A binder for this site on a DUF1844 domain-containing protein from Nostocales had to accommodate a chemically mixed surface. Its helices and loops placed long, basic side chains beside acidic, aromatic and small nonpolar ones, so charge pairing and close packing had to be reconciled within one interface.

The target sequence, possibly a single domain of the protein, was: MVNYVPTFLGSVQKAIACTPNNNPNTEAYTQEVLPAARKIRQLAEELGKNQPSTEQMKEAISLLVKIFEVKQVDMEERRERLEEILNIHQLQNTFPEIMSSLKEPILI

The starting design, a helical minibinder of 94 residues, was: SLEELLRRLEEVKERVKEAKSLEDVNRLLQILFEIKEDLAEEDPKANYFQSGRDIKEVIELMNSGQLEEAKEALEKLIEKMIEQVRAEIEKRRQ

Co-folded model of the target and the binder:
């Protein structure tokens, strides 16, 4: 195996790039998705190879979920992408609340 | 501008040819994501940011350790983006 180890924020950025935009409203992409993606990129640049704190990881996942909502990514794909991130970075037991939120409607 | 973003895409494509490691490929992919974001801001109605399947292929090849295959896939992705941006530039001149 080649010595390539993805960073947590790199995995988040890849999930953003891989998921389709199913929202026909292009202004929603510009107004909602791009700012969230840029916040994640800015944080990744500030940290480099350093591991983000738990709070920074929660913020990044919250931004990713927001991006999935605006893009109208189907729920199964949202779950698959988030599970991949948590599995790669061994965070399944650290963020069980995130796993639960993908299985239940959130009424806020 | 689209012309400056095209120049950046062409630069990244040349750097892919020189990449020697999966870490190099990952860095170039991150730069490509930034260019993709800037393209979407310049032309939010254009379809050239719908490249998710191509990006997933590059990532899968990187994750399986296939350096040369990942480089080839990334170069092809960038070529597609270049052609799309060139077409949009020409459309705007009309």

All structures and binding outcomes described here were estimated by computation, and none was measured. Each variant was made from the running best, initially the starting design, and compared with it.

Once the binder's Phe49 to Arg and Gln50 to Phe were in the sequence, predicted affinity was far lower. Both positions lay in a loop, where Gln50 had hydrogen-bonded to the backbone of target Asn21 and Phe49 had made no consistent target contact. The variant could not be placed reliably on the target. Phenylalanine cannot reproduce that hydrogen bond, but the effects of the two substitutions were not separable.

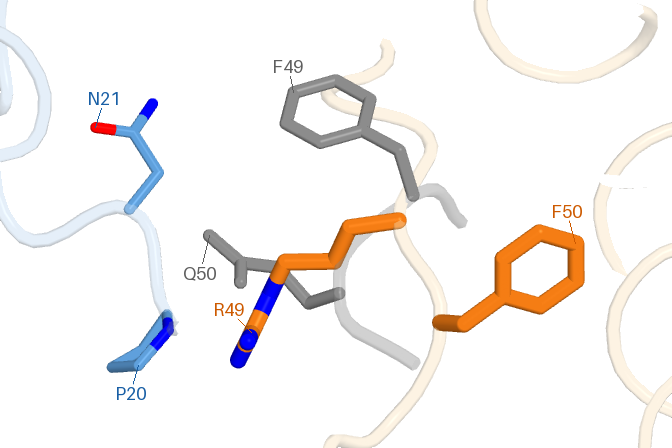
Phe49 to Arg and Gln50 to Phe, overlaid on the earlier pose near target Pro20 and Asn21, with old side chains gray, new ones orange and target residues blue. Here and below, any dashes link polar atoms that lie close in one sampled model; the text counts only contacts that most of the models share.

The interface of the Pro44 to Val variant was predicted to be much poorer than that of the running best. Pro44, in helix 3, had only grazed target Thr26 and Thr30, yet its replacement left no dependable bound model. Such light contacts did not explain the result, although proline may have helped set the local backbone shape.

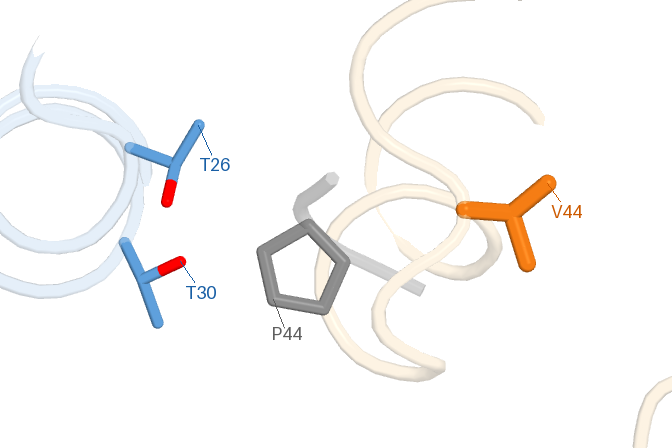
Pro44 to Val, overlaid on the earlier pose beside target Thr26 and Thr30.

According to the prediction, the Asp38 to His variant bound far worse than the running best. The binder's Asp38, in helix 2, had formed a salt bridge with target Arg38. The variant's binding mode was unresolved, plausibly because a largely neutral histidine could not replace a carboxylate facing arginine.

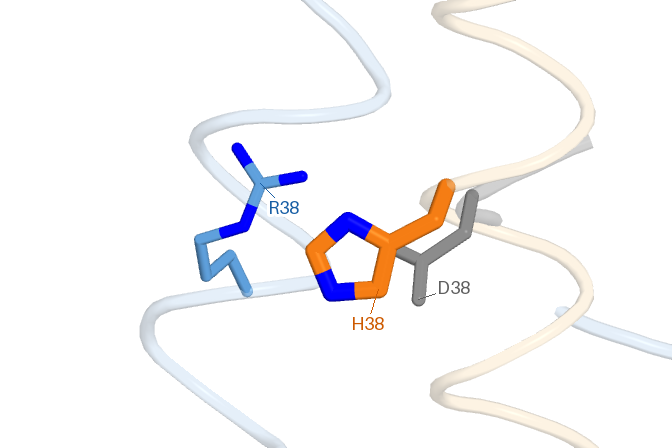
Asp38 to His in the binder, shown with target Arg38.

In this binder, Lys56 to Arg strengthened predicted binding. Lys56, in helix 4, had sat near the like charge of target Arg81. Arginine remained near that charge but also packed against target Cys18 and formed a salt bridge with target Glu84. Its longer reach and broad guanidinium group probably made these contacts possible. This variant became the running best.

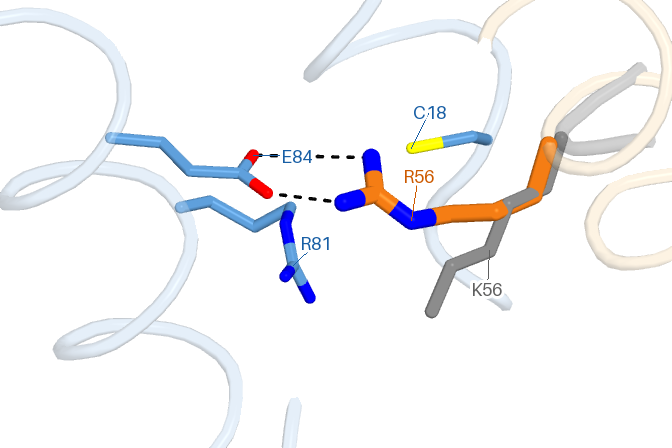
Lys56 to Arg, shown with target Cys18, Arg81 and Glu84.

With Phe33 to Lys and Glu34 to Asn in place, the binder was predicted to fall far short of the running best. In helix 2, Phe33 had packed against target Gln13, Lys14 and Ala17, while Glu34 had rested against target Arg41, near the like charge of target Glu45. No trustworthy complex emerged. Adding a positive charge and removing a negative one may have suited this basic surface poorly, though neither substitution was isolated.

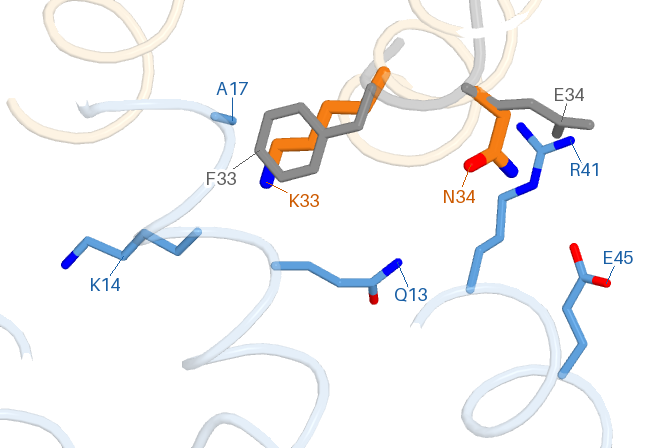
Phe33 to Lys and Glu34 to Asn, shown with target Gln13, Lys14, Ala17, Arg41 and Glu45.

Once Ala40 to Pro was introduced, computed affinity dropped sharply. Ala40 had fitted against target Tyr29 and Leu34 from helix 2, and the variant's position on the target was uncertain. Proline lacks the backbone amide hydrogen used in helical bonding, so it may have distorted the helix that carried much of the interface.

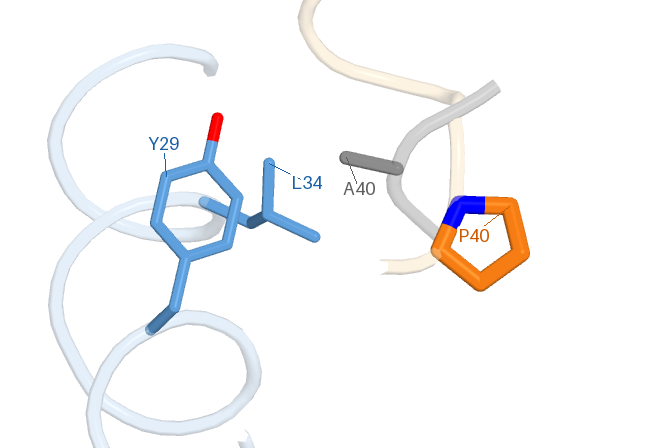
Ala40 to Pro, shown with target Tyr29 and Leu34.

Asn26 to Ile together with Ile55 to Trp gave a modelled interface far inferior to that of the running best. Asn26, in helix 2, had packed against target Tyr4 and hydrogen-bonded to target Lys14. Ile55, in helix 4, had covered target Ala17 and Cys18. The variant did not dock convincingly. Loss of the polar side chain, crowding by the large indole ring, or both could have been responsible.

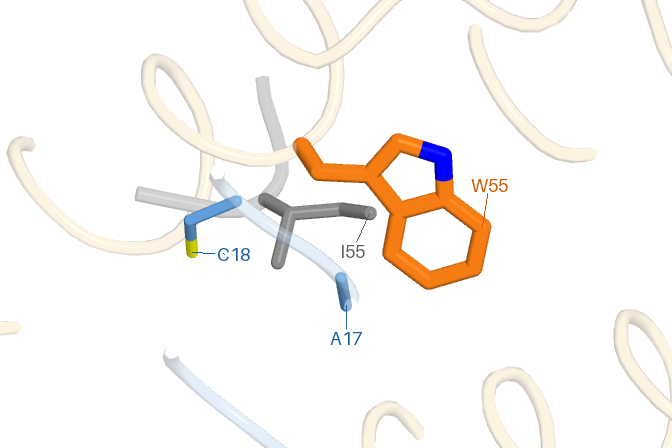
Ile55 to Trp, shown with target Ala17 and Cys18.

The Phe33 to Asp variant was predicted to bind much less well than the running best. Aspartate formed a salt bridge with target Arg41, and binder Glu37 gained one with target Arg38, but the packing of position 33 against target Gln13, Lys14 and Ala17 disappeared. The new ion pairs apparently could not compensate for the missing nonpolar cover.

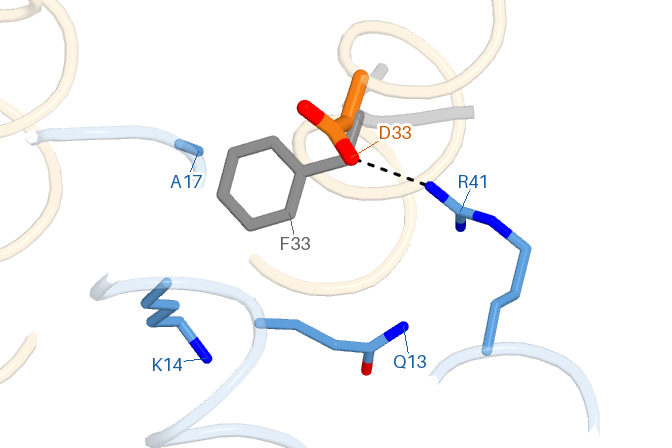
Phe33 to Asp, shown with target Gln13, Lys14, Ala17 and Arg41.

In the same background, Glu41 to Leu greatly reduced predicted binding. The binder's Glu41, in helix 2, had formed a salt bridge with target Arg38, whereas leucine simply packed against that arginine and target Leu34. Here the charge appeared to be worth more than the added hydrophobic contact.

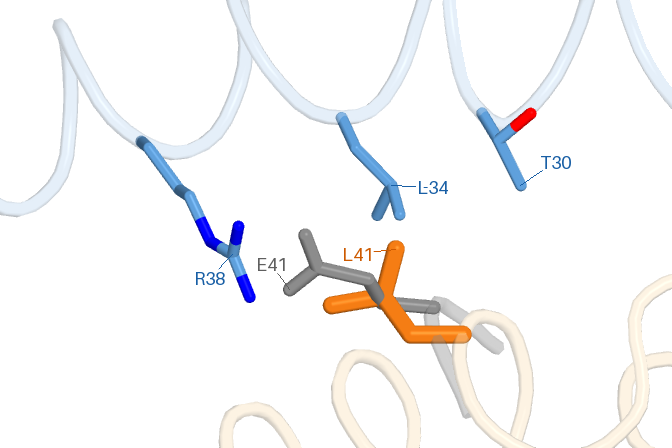
Glu41 to Leu in the binder, shown with target Thr30, Leu34 and Arg38.

With Arg56 to Tyr in place, the binder underperformed the running best by a wide predicted margin. Tyrosine packed against target Lys14 and Cys18 and removed the like-charge pairing with target Arg81, but gave up the salt bridge to target Glu84. Binder Asn26 and Phe33 also lost their contacts with Lys14. New polar contacts from binder Gln30 to target Gln13 and from binder Glu37 to target Arg38 seemingly did not offset these losses.

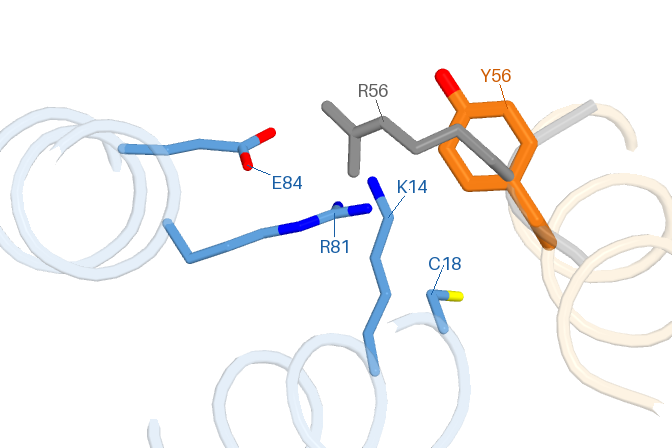
Arg56 to Tyr, shown with target Lys14, Cys18, Arg81 and Glu84.

Once Gln30 to Ile and Asn47 to Glu were both present, predicted affinity was higher. In helix 2, Ile30 preserved the packing of glutamine against target Gln13, and its backbone hydrogen-bonded to target Arg41. In helix 3, Asn47 had only brushed target Asn21 and Thr26, whereas Glu47 packed against and hydrogen-bonded to target Tyr29. Binder Tyr48 also came to rest on target Asn23. Either the nonpolar isoleucine or the longer reach of glutamate might have helped, and both were carried into the new running best.

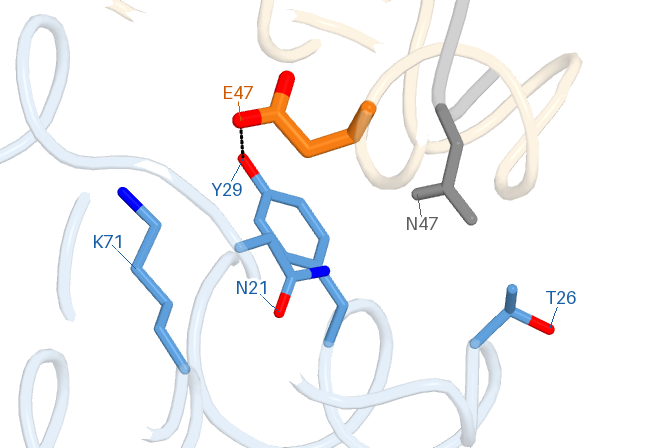
Asn47 to Glu, shown with target Asn21, Thr26, Tyr29 and Lys71.

The interface of the Glu34 to Gln variant was computed to be weaker than that of the running best. Glutamine still packed against target Arg41, but hydrogen bonds were lost from binder Asn26 to target Tyr4, from the binder's Ile30 backbone to Arg41, and from binder Glu47 to target Tyr29. Since the side chains are similar in size, the negative charge probably helped seat helix 2 beside the arginine.

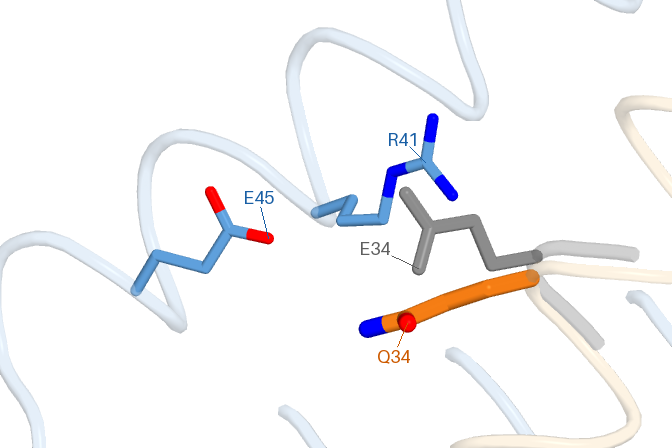
Glu34 to Gln, shown with target Arg41 and Glu45.

According to the prediction, the Arg56 to Ala variant bound far more weakly than the running best. Alanine scarcely reached target Cys18 and could not pair with target Glu84. More distant contacts with target Tyr4, Arg41 and Tyr29 also lapsed. As with tyrosine, the salt bridge seemed to matter more than relief from repulsion by target Arg81.

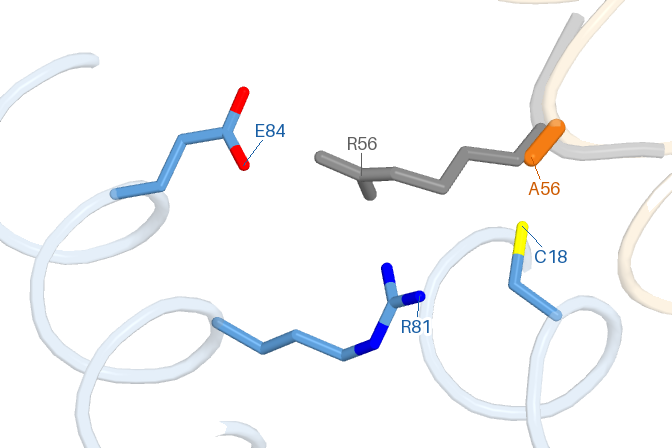
Arg56 to Ala, shown with target Cys18, Arg81 and Glu84.

In this binder, Gln50 to His left predicted binding about the same and was not retained. By this stage the loop glutamine had no persistent target contact, and histidine only skimmed target Asn21. Binder Glu47 lost its contacts with target Tyr29, as did binder Glu23 with target Tyr4, suggesting that neither pairing was essential.

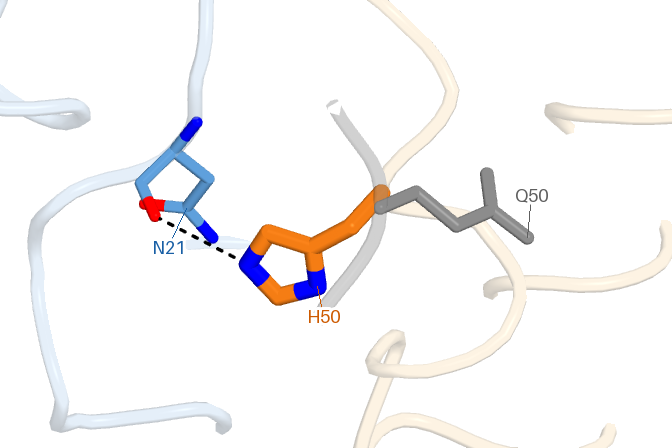
Gln50 to His, shown with target Asn21.

With Phe33 to Ile in place, the binder was predicted to outperform the running best. Isoleucine kept the packing against target Lys14 and Ala17 but not Gln13, while binder Leu29 gained contact with Lys14 and binder Ile30 with target Gly10. The smaller, still nonpolar side chain may have let helix 2 settle closer. The gain came despite lost hydrogen bonds to target Tyr4 and Arg41, a lost salt bridge from binder Asp38 to target Arg38, and the approach of binder Arg8 to the like-charged Arg41. This variant became the running best.

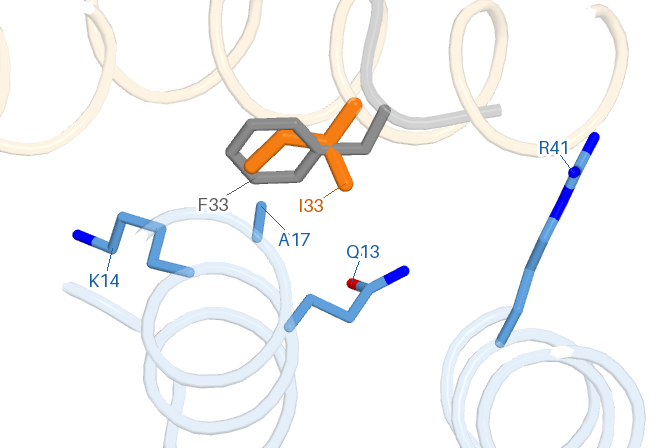
Phe33 to Ile, shown with target Gln13, Lys14, Ala17 and Arg41.

Once Leu22 to Phe was in the sequence, computed affinity was essentially unchanged. Both side chains packed against target Tyr4 from helix 2, and the variant also restored contact between binder Ala40 and target Tyr29. An aromatic ring offered no evident advantage, so leucine was kept.

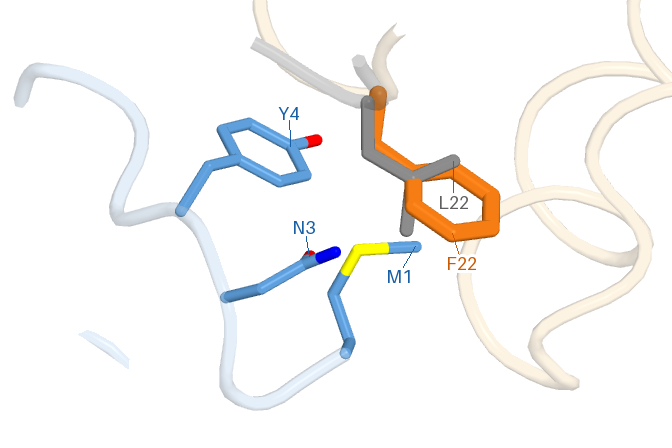
Leu22 to Phe, shown with target Met1, Asn3 and Tyr4.

The predicted interface of the Leu29 to Met variant was comparable to that of the running best, which remained in place. Methionine packed against target Lys14 from helix 2, as leucine had done. Either nonpolar side chain presumably sufficed to cover the hydrocarbon portion of the lysine.

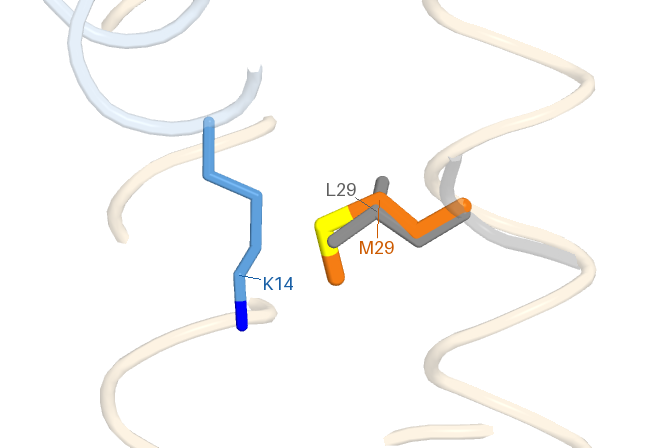
Leu29 to Met, shown with target Lys14.

The variant combining Asn26 to Asp and Glu47 to Ile was predicted to bind about as well as the running best and was not adopted. Asp26 stayed against target Tyr4 and turned the hydrogen bond with target Lys14 into a salt bridge. Glu47 had by then only grazed target Asn21, and Ile47 made no lasting contact. Binder Asn63 lost its hydrogen bond to Tyr4. The substitutions could have been individually neutral or could have offset each other.

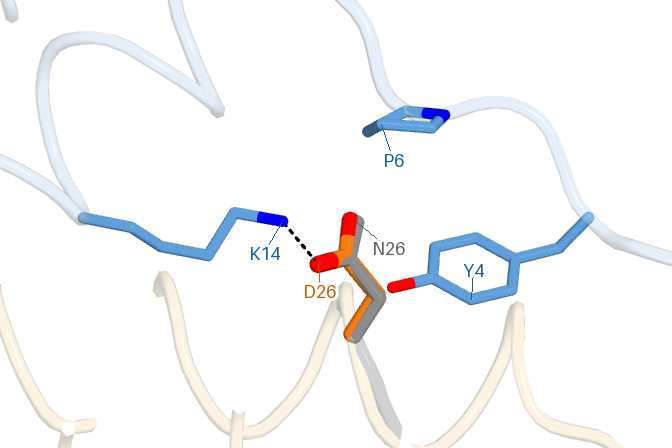
Asn26 to Asp, shown with target Tyr4, Pro6 and Lys14.

The best design overall carried Gln30 to Ile, Phe33 to Ile, Asn47 to Glu and Lys56 to Arg. Its interface was modelled with confidence, and it was predicted to bind far better than the starting design.

The final sequence was: SLEELLRRLEEVKERVKEAKSLEDVNRLLIILIEIKEDLAEEDPKAEYFQSGRDIREVIELMNSGQLEEAKEALEKLIEKMIEQVRAEIEKRRQ

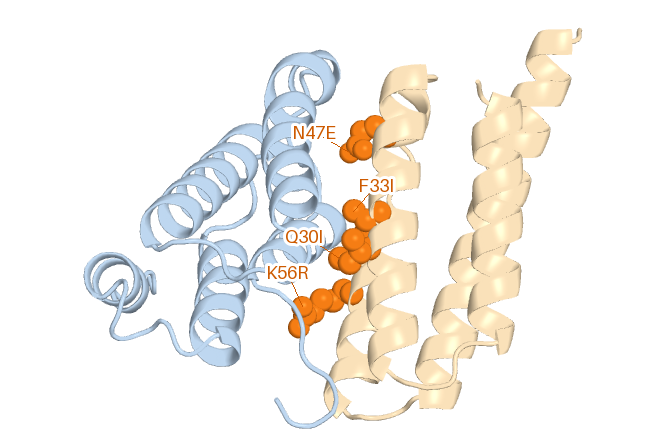
The final complex, with the target pale blue, the binder pale orange and side chains that differ from the start as orange spheres.

Taken together, the predictions favored a nonpolar core flanked by matched charges, carried mainly by helices 2 and 4. Binder Leu29, Ile30, Ile33, Ile55 and Ile59 covered the target stretch comprising Gly10, Gln13, Lys14, Ala17 and Cys18, with isoleucine preferred to phenylalanine at position 33. Binder Leu22, Asn26, Met62 and Asn63 engaged target Tyr4, and the polar Asn26 also reached Lys14. Acidic side chains at binder positions 34, 37, 38 and 41 faced target Arg38 and Arg41, although Glu37 was never varied. At position 56, arginine paired with target Glu84 and was the most favored residue tried.

The predictions disfavored removing the tested acids or that arginine, placing a charge at position 33, introducing proline at position 40 and replacing Pro44 with valine. Tryptophan at position 55 remained suspect, having been tried only in combination. Phe22, Met29 and His50 were tolerated without predicted benefit.